# Editing a minibinder against mitochondrial-like isocitrate dehydrogenase [NADP]

Target sequence: MCRPQGNPTSTNPIASIFAWTRGLEHRGKLDGNQDLVKFCQTLEQACIDTVDSGKMTKDLAGCVYGGMANVKPGQYLYTMDFLEAIEEELKRKMGN

Starting binder: QPLSPKEVIEELFKEGDPEAAEFLKKFKNDNLPESLIEFFKFLVKEAGFSLDFIFKIFKKLVKNNPELLERLKKAKEEIESQ

Here is the predicted structure of the unmutated complex.
């Protein structure tokens, strides 16, 4: 998979992830697909716990710390590093 | 008052996000098999999650559905060829 070239960005992907998990969690409940419901909930919780551990993109840090002016270097991750942190938390929750 | 990380995330996904609202309409009108394959592709291609890890998870989600399992395998092969 090729990634865009250029400077790294620090914008959060949470809205995109939750759009998928919220829609498919709803669908899973309607269809009785509890494995899908559980996976969606687990991925959502992995996102929440990652931010709660202090690992987040700059825009999220602005929300958590009360404004972008309060965000210091070292208080945020670039988007791809944030997604890696989410995957690590997801692996932990899934038993890997 | 400060917001917890969960409250921050919920606020970001709160009503009025037009991209999220339009995306959710898809699920109400679309076939689950197609939505599952698109979700798989999103997690690997857009979110950058490990292909083998996500594939193992999704195999469990589609157990007892041979047609969907075959579509999932094809999606994996297509990603590997890119």
């Amino acid at each position: 998979m090729c990634r865009p070239q250029g400077n790294p960005t620090s914008t959060n992907p949470i809205a995109s992830i939750f759009a998928w998990t919220r829609g498919l969690e709803h669908r899973g409940k309607l269809d009785g697909n509890q494995d899908l419901v559980k996976f969606c909930q687990t991925l959502e919780q992995a996102c929440i716990d990652t931010v709660d551990s202090g690992k987040m993109t700059k825009d999220l840090a602005g929300c958590v710390y009360g404004g972008m002016a309060n965000v210091k270097p070292g208080q945020y991750l670039y988007t791809m590093d944030f997604l890696e942190a989410i995957e690590e938390e997801l692996k932990r929750k899934m038993g890997n | 008052q400060p917001l917890s990380p969960k409250e921050v995330i919920e606020e970001l996904f709160k009503e009025g996000d037009p991209e999220a609202a339009e995306f959710l309409k898809k699920f109400k009108n679309d076939n689950l098999p197609e939505s599952l394959i698109e979700f798989f592709k999103f997690l690997v291609k857009e979110a950058g999650f490990s292909l083998d890890f996500i594939f193992k998870i999704f195999k469990k989600l589609v157990k007892n559905n041979p047609e969907l399992l075959e579509r999932l395998k094809k999606a994996k092969e297509e990603i590997e060829s890119q």

All structures and effects on binding described here were computed, not measured.

## Leu3 to Met, Leu24 to Met, Ala47 to Ile, Leu61 to Ile

Binder Leu3, in a loop, had no stable contact. In the helices, Leu24 touched target Arg22, Ala47 grazed target Met80 and Leu83, and Leu61 met target Asp35 and Leu36.

These edits enhanced predicted affinity, and the mutant became the reference, the design to beat. Met3 formed a backbone hydrogen bond with target Cys63, Met24 added target Gly23, and Ile47 contacted target Pro13, Ile17 and Leu83. Ile61 gained target Phe39 and a backbone hydrogen bond to target Asn33. Fuller hydrophobic packing probably helped, though no edit was isolated.

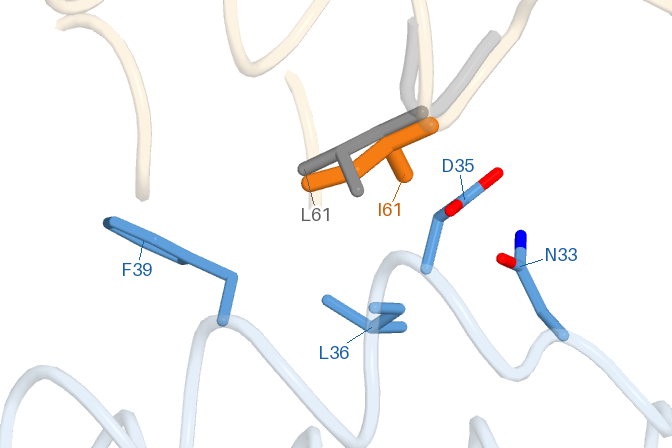
Leu61 to Ile near target Asn33, Asp35, Leu36 and Phe39, with the old side chain gray, the new one orange and target residues blue. In every panel, a dashed line is a polar contact in that particular model; the discussion ignores those that don't recur across predictions.

## Pro5 to Glu, Ile9 to Val, Glu38 to Phe, Ile61 to Val

In helix 1, Pro5 lay against target Val51 and Asp52, and Ile9 against target Ile14, Phe18 and Ile48. Glu38 touched target Trp20, while Ile61 spanned target Asn33 to Phe39.

In silico, affinity was on par with the reference, which stayed. Glu5 added target Met56 and Val64, Val9 shifted to target Ile48 and Val51, Phe38 kept target Trp20, and Val61 lost target Phe39. Gains and losses may have cancelled.

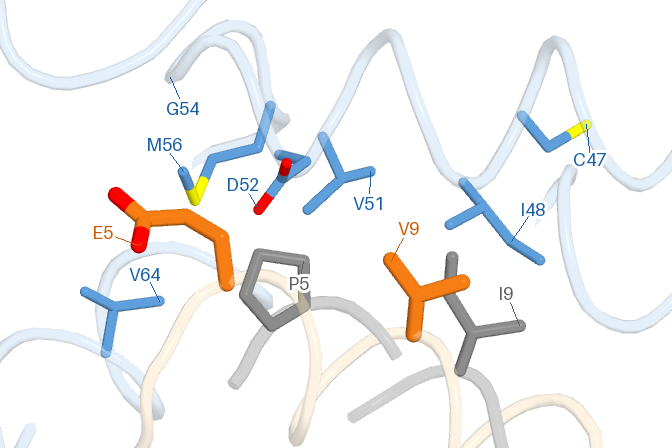
Ile9 to Val and Pro5 to Glu near target Ile48, Val51, Asp52 and Val64.

## Asp17 to Glu, Phe39 to Arg, Phe53 to Met, Phe58 to His

Asp17 had no lasting contact. Binder Phe39, in helix 2, sat among target Trp20, Leu24 and Phe39. In helix 3, Phe53 covered target Glu87, Leu90, Lys91 and Met94, and Phe58 met target Phe39.

This mutant was predicted to bind far less strongly and was dropped. Glu17 brushed target Arg22 and Met53 lost target Met94, while Arg39 and His58 kept their neighbours. Placing charged and polar groups in a hydrophobic cluster was the likely cost.

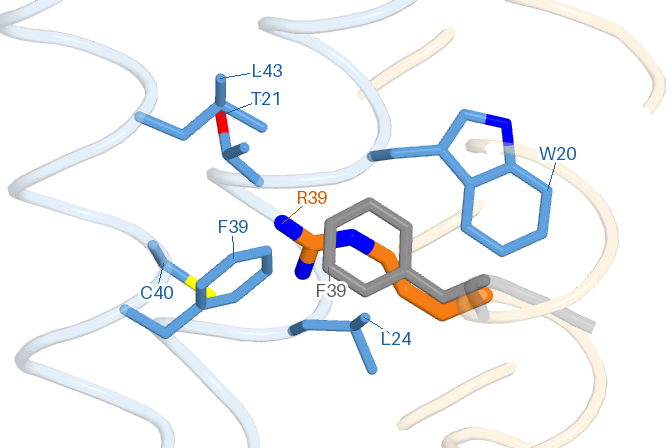
Phe39 to Arg among target Trp20, Leu24, Phe39 and Leu43.

## Ile9 to Val, Leu12 to Phe, Leu36 to Phe, Phe39 to Tyr

Near Ile9, Leu12 touched target Pro4, Asn12, Ile14 and Leu60. In helix 2, Leu36 met the target's Leu36, and Phe39 filled the cluster beside target Trp20.

The mutant ranked below the reference in predicted binding and was discarded. Val9 traded target Ile14 for Val51, Phe12 added target Cys63, Phe36 made only glancing contact, and Tyr39 kept its partners. Extra bulk or a buried hydroxyl may have fitted poorly.

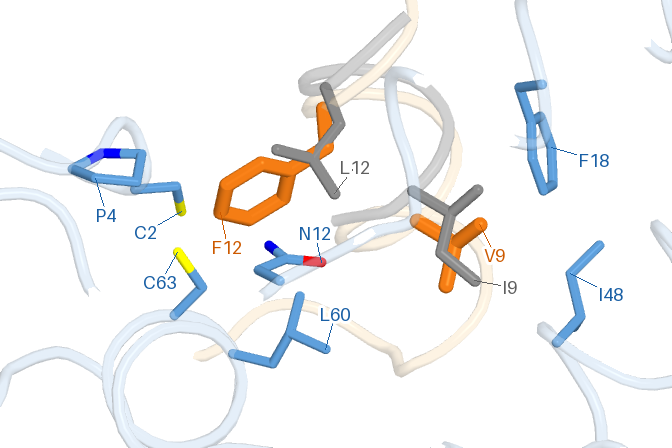
Leu12 to Phe and Ile9 to Val near target Pro4, Phe18, Leu60 and Cys63.

## Pro2 to Lys, Val8 to Gly, Ile9 to Val, Ile47 to Arg

Pro2 touched target Gly66, and Val8, next to Ile9, rested on target Cys63 and Val64. Ile47 lay among target Pro13, Ile17 and Leu83.

The model indicated impaired binding, so the reference stood. Lys2 moved to target Val64, Val9 swapped target Ile48 for Leu60, and Gly8 kept little contact. Arg47 gained hydrogen bonds to target Pro13 and Ser16. These perhaps could not offset a charge in nonpolar surroundings or a helix-weakening glycine.

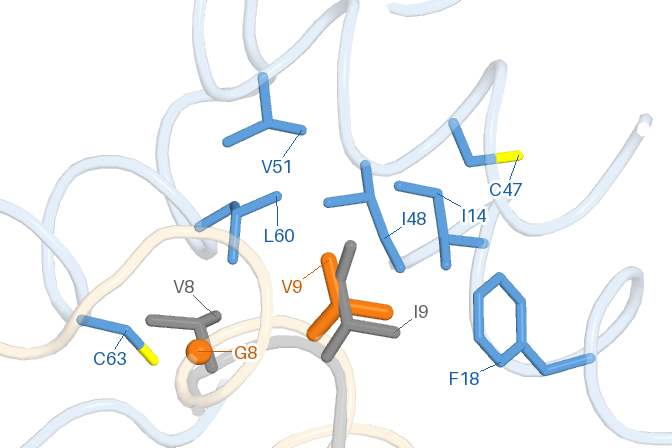
Ile9 to Val and Val8 to Gly near target Ile14, Phe18, Leu60 and Cys63.

## Pro5 to Val, Phe23 to Trp, Phe27 to Gln, Ser50 to Tyr

Along helix 1, Pro5 met target Val51 and Asp52, Phe23 target Ala19 and Trp20, and Phe27 target Trp20, Gly23 and Leu24. Loop residue Ser50 hydrogen-bonded to target Glu87.

These edits sharply reduced predicted affinity and were not kept. Val5 added target Ile48, and Trp23 traded target Ala19 for Leu24. Gln27 retained only target Gly23, Tyr50 disengaged, and Met3 lost its backbone bond. Losing both aromatic packing and polar anchors plausibly explained the drop.

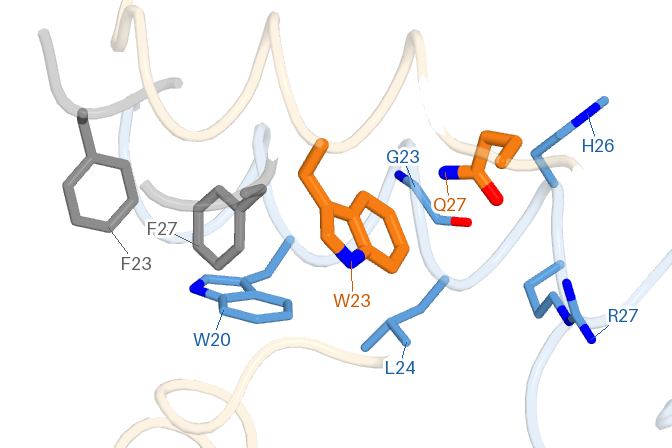
Phe27 to Gln and Phe23 to Trp near target Trp20, Gly23 and Leu24, with the old binder overlaid on the new pose.

## Met24 to Val, Phe53 to Leu

Met24 touched target Arg22 and Gly23, and Phe53 stretched from target Glu87 to Met94.

Computed affinity matched the reference, which was retained. Val24 merely skimmed target Ala19, Leu53 lost target Leu90 and Met94, and Ser50 gave up a hydrogen bond to target Glu87. The contacts did not explain this tolerance.

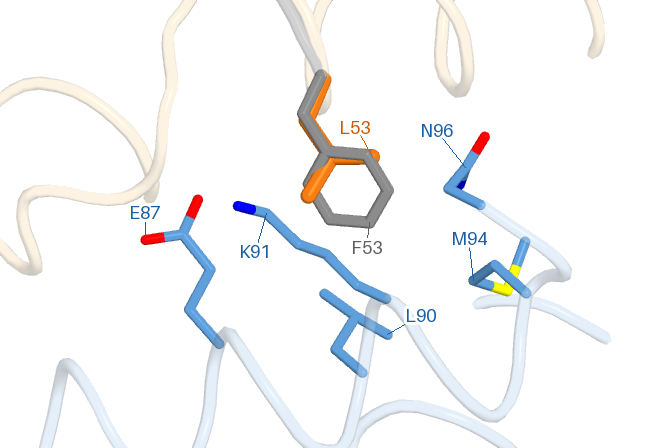
Phe53 to Leu beside target Glu87, Leu90, Lys91 and Met94.

## Phe13 to Arg, Glu15 to Ser

In helix 1, Phe13 contacted target Phe18, Ala19 and Arg22, while Glu15 had no persistent partner.

This mutant was predicted to bind more strongly and became the reference. Arg13 stayed against target Phe18 and formed a salt bridge with target Glu44, while Ser15 brushed target Ala15. Binder Asp17 also paired with target Arg22. Arginine likely suited a spot offering both nonpolar surface and a nearby acid.

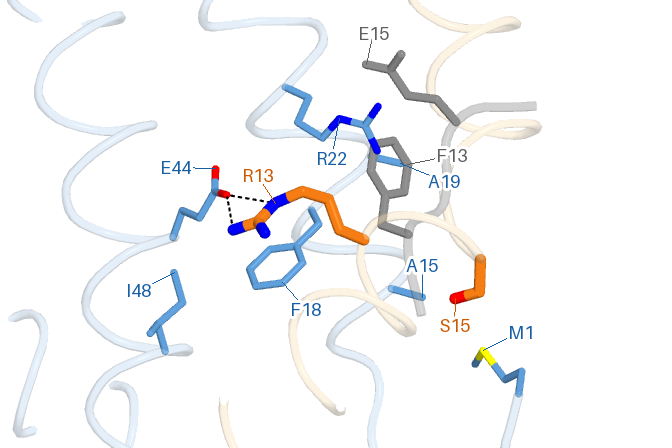
Phe13 to Arg and Glu15 to Ser near target Ala15, Phe18, Arg22 and Glu44.

## Gln1 to Ser, Ser15 to Glu

Terminal Gln1 lightly touched target Cys63 and Gly66, as Ser15 did target Ala15.

The mutant ranked alongside the reference in predicted binding and was not adopted. Ser1 remained marginal, and Glu15 settled against target Ala15. Since restoring Glu15 made little difference, Arg13 probably drove the preceding gain.

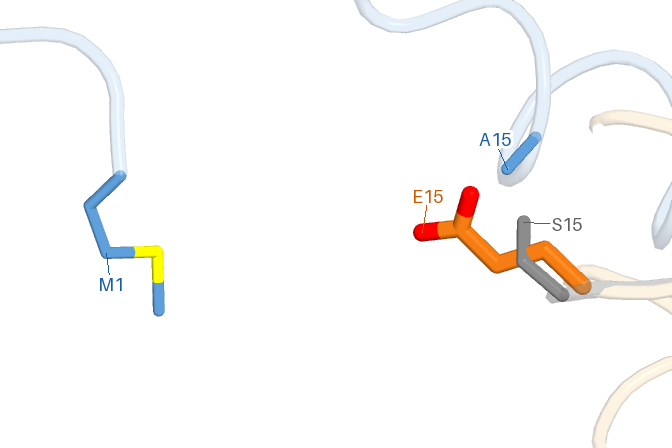
Ser15 to Glu near target Met1 and Ala15.

## Met3 to Leu, Pro5 to Val, Leu32 to Tyr, Phe49 to Arg

Met3 was backbone-bonded to target Cys63, Pro5 touched target Val51, and Leu32 met target Arg27. Loop residue Phe49 nestled among target Leu43, Ile86, Glu87 and Leu90.

The model indicated severely impaired binding, and the mutant was dropped. It could not be placed reliably on the target, so its contacts were unknown. Arg49 in a largely hydrophobic pocket was a plausible but unisolated cause.

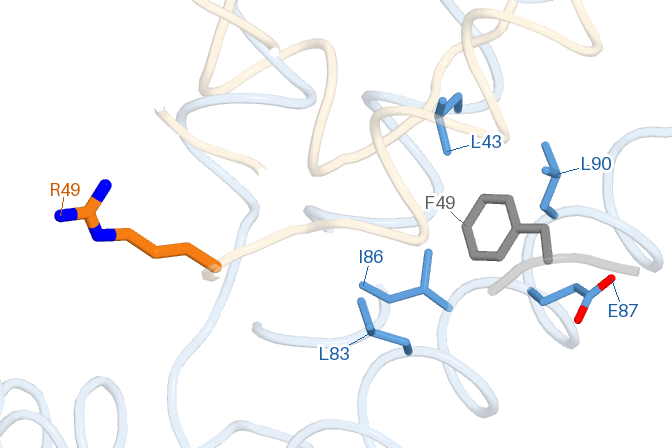
Phe49 to Arg near target Leu43, Ile86, Glu87 and Leu90, with the mutant overlaid on the earlier design's pose.

## Asp30 to Glu, Leu32 to Glu

Asp30 skimmed target Arg27 from a loop, and Leu32 leaned on it from helix 2.

The edits were neutral for predicted affinity, leaving the reference unchanged. Glu30 made a backbone hydrogen bond to target Arg27, while Glu32 lost contact. Neither acid formed a salt bridge, and one contact apparently replaced another.

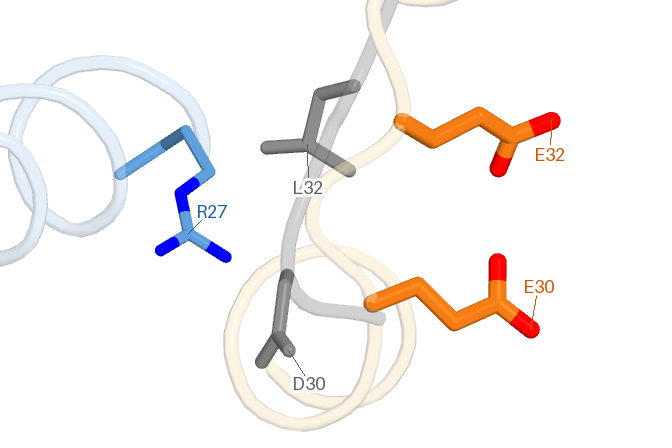
Leu32 to Glu and Asp30 to Glu beside target Arg27.

## Phe23 to Leu, Glu38 to Ala

Phe23 in helix 1 and Glu38 in helix 2 both touched target Trp20, with Phe23 also reaching target Ala19.

In silico, affinity improved, making this mutant the reference. Leu23 and Ala38 kept those partners, and binder Phe39 gained target Cys40. Less bulk at 23 or removal of the charge at 38 may have eased packing around the tryptophan.

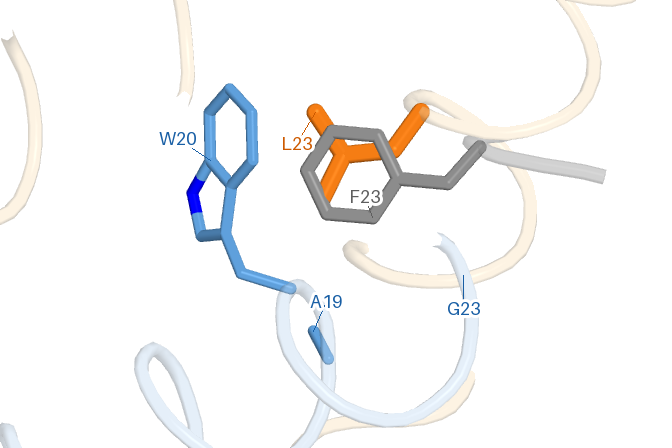
Phe23 to Leu near target Ala19, Trp20 and Gly23.

## Pro2 to His, Phe42 to His

Pro2 touched target Tyr65 and Gly66. Phe42, in helix 2, covered target Ser16, Ile17 and Trp20.

This mutant was expected to bind about as strongly, and the reference stayed. His2 kept the same neighbours. His42 lost target Ile17 but hydrogen-bonded to target Ser16 and Trp20, which may have compensated for its greater polarity.

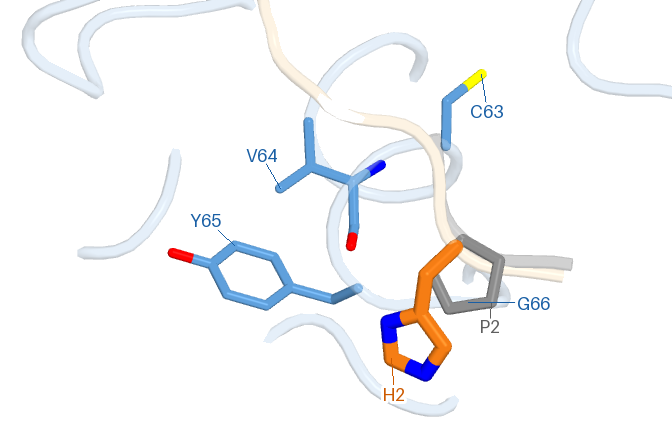
Pro2 to His near target Cys63, Val64, Tyr65 and Gly66.

## Ile9 to Trp, Ile57 to Thr

Ile9 sat among target Phe18, Ile48 and Val51. Ile57, in helix 3, met target Phe39 and Met94.

The mutant ranked below the reference in modelled binding and was set aside. Trp9 added target Ile14 and Cys47, but binder Pro5, Val8 and Leu12 lost contacts. Thr57 kept its partners. The large ring may have displaced helix 1, or threonine may have been too polar for its site.

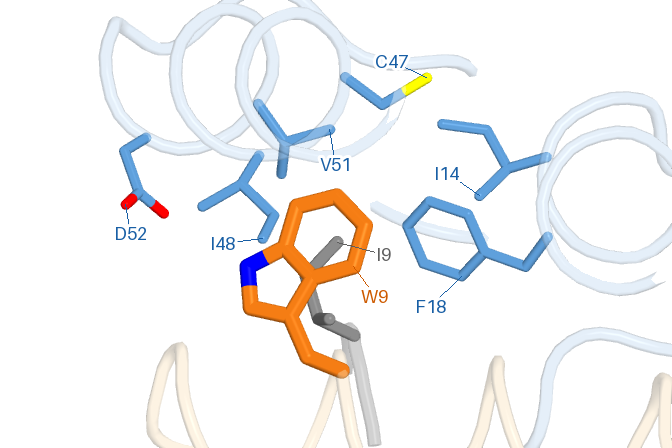
Ile9 to Trp among target Ile14, Phe18, Cys47, Ile48 and Val51.

## Pro5 to Lys, Gly16 to Ser, Asp30 to Met, Arg71 to Glu

Pro5 touched target Asp52. Gly16, in helix 1, grazed target Ala15, Ala19 and Arg22, and Asp30 grazed target Arg27. Arg71, in helix 4, had no stable contact.

The model indicated improved binding, and this mutant became the reference. Ser16 fitted against target Ala15, Phe18 and Ala19 and hydrogen-bonded to target Arg22. Lys5 added target Val51, Met30 made a backbone hydrogen bond to target Arg27, and Glu71 remained unengaged. Serine plausibly filled a small gap, though its share was uncertain.

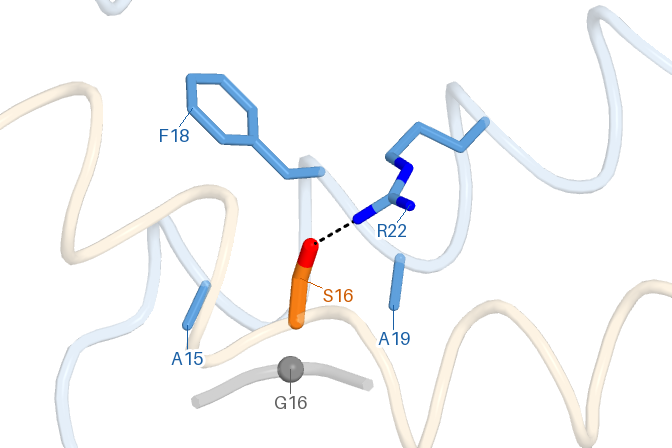
Gly16 to Ser near target Ala15, Phe18, Ala19 and Arg22.

## Met30 to Asp, Ile47 to Tyr

Met30 was hydrogen-bonded to target Arg27, and Ile47 touched target Ile17 and Leu83.

These edits reduced predicted affinity and were dropped. Asp30 lost the bond. Tyr47 added target Pro13, but binder Val8 and Leu12 lost contacts. Either the missing bond or an oversized ring could have been responsible.

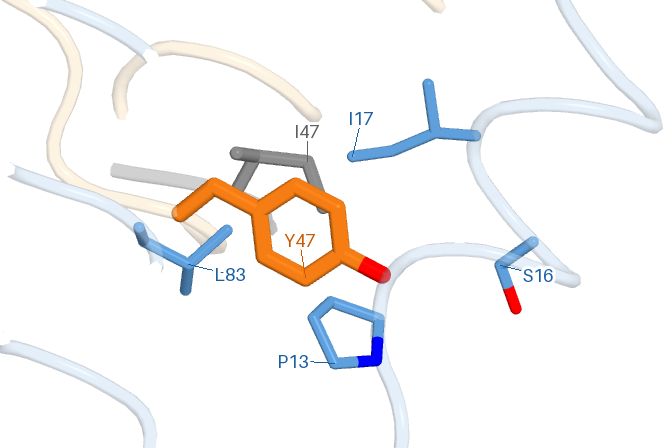
Ile47 to Tyr near target Pro13, Ser16, Ile17 and Leu83.

## Lys5 to Leu, Phe39 to Met, Ser50 to Ala, Phe58 to Trp

Lys5 met target Val51 and Asp52, and Ser50 bonded to target Glu87. Binder Phe39 contacted target Trp20, Leu24, Leu36, Phe39 and Cys40, while Phe58 adjoined target Phe39.

Computed affinity declined, so the reference held. Leu5 lost target Val51, Met39 traded target Leu36 for Thr21, and Trp58 kept its partner. Ala50 retained only the backbone bond. Losing the central ring or the serine hydroxyl probably mattered.

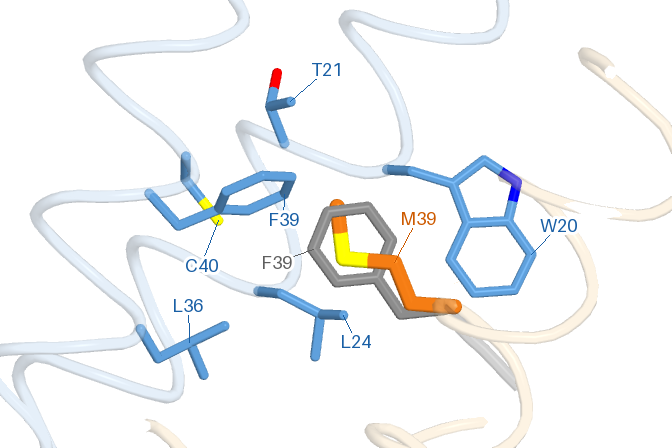
Phe39 to Met among target Trp20, Thr21, Leu24, Leu36, Phe39 and Cys40.

## Pro18 to Ala, Glu19 to Leu

In helix 1, Pro18 had no steady partner and Glu19 touched target Ala19.

This mutant was predicted to bind about as strongly and was not adopted. Ala18 stayed uninvolved and Leu19 kept the same contact, suggesting that neither side chain contributed much.

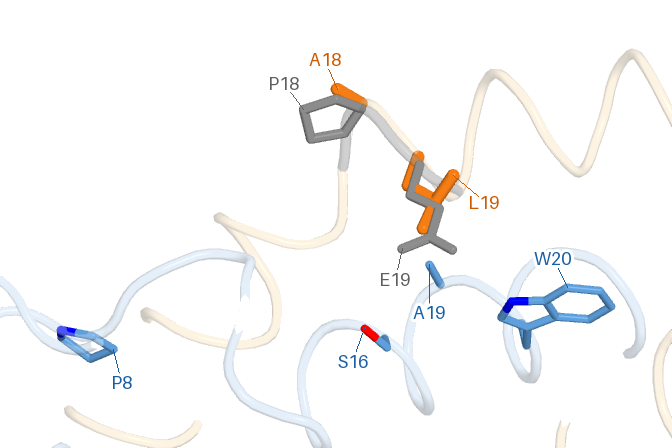
Glu19 to Leu and Pro18 to Ala near target Ser16, Ala19 and Trp20.

## The final design and what the target favored

The best design was the mutant that introduced Lys5, Ser16, Met30 and Glu71. It also carried Met3, Arg13, Ser15, Leu23, Met24, Ala38, Ile47 and Ile61. Its predicted binding was far better than the starting binder's, with a confidently modelled interface.

Final binder: QPMSKKEVIEELRKSSDPEAAELMKKFKNMNLPESLIAFFKFLVKEIGFSLDFIFKIFKKIVKNNPELLEELKKAKEEIESQ

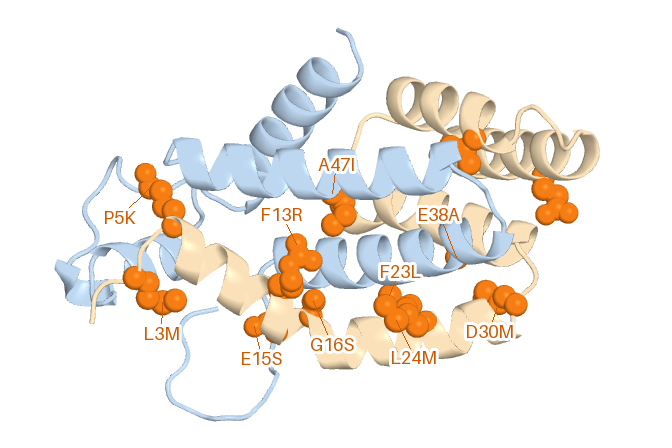
The final complex, with the target pale blue, the binder pale orange and side chains that differ from the start as orange spheres.

The predictions favored a hydrophobic centre, with binder Phe27, Phe39 and Phe58 around target Trp20, Leu24 and Phe39, and binder Phe49 near target Leu43 and Ile86. Medium aliphatic side chains suited binder positions 9, 12, 23, 47 and 57, and a smaller one suited 38. Polar groups were favored where they found partners: Arg13 with target Glu44, Ser16 and Asp17 with target Arg22, and Ser50 with target Glu87. Backbone hydrogen bonds at 3, 30 and 61 appeared to secure the edges.

Because edits came in groups, individual blame remained an inference. Still, the predictions argued against arginine at 39, 47 or 49, any tested replacement of Phe39, glycine at 8, larger rings at 9 or 47, and loss of the Ser50 hydroxyl.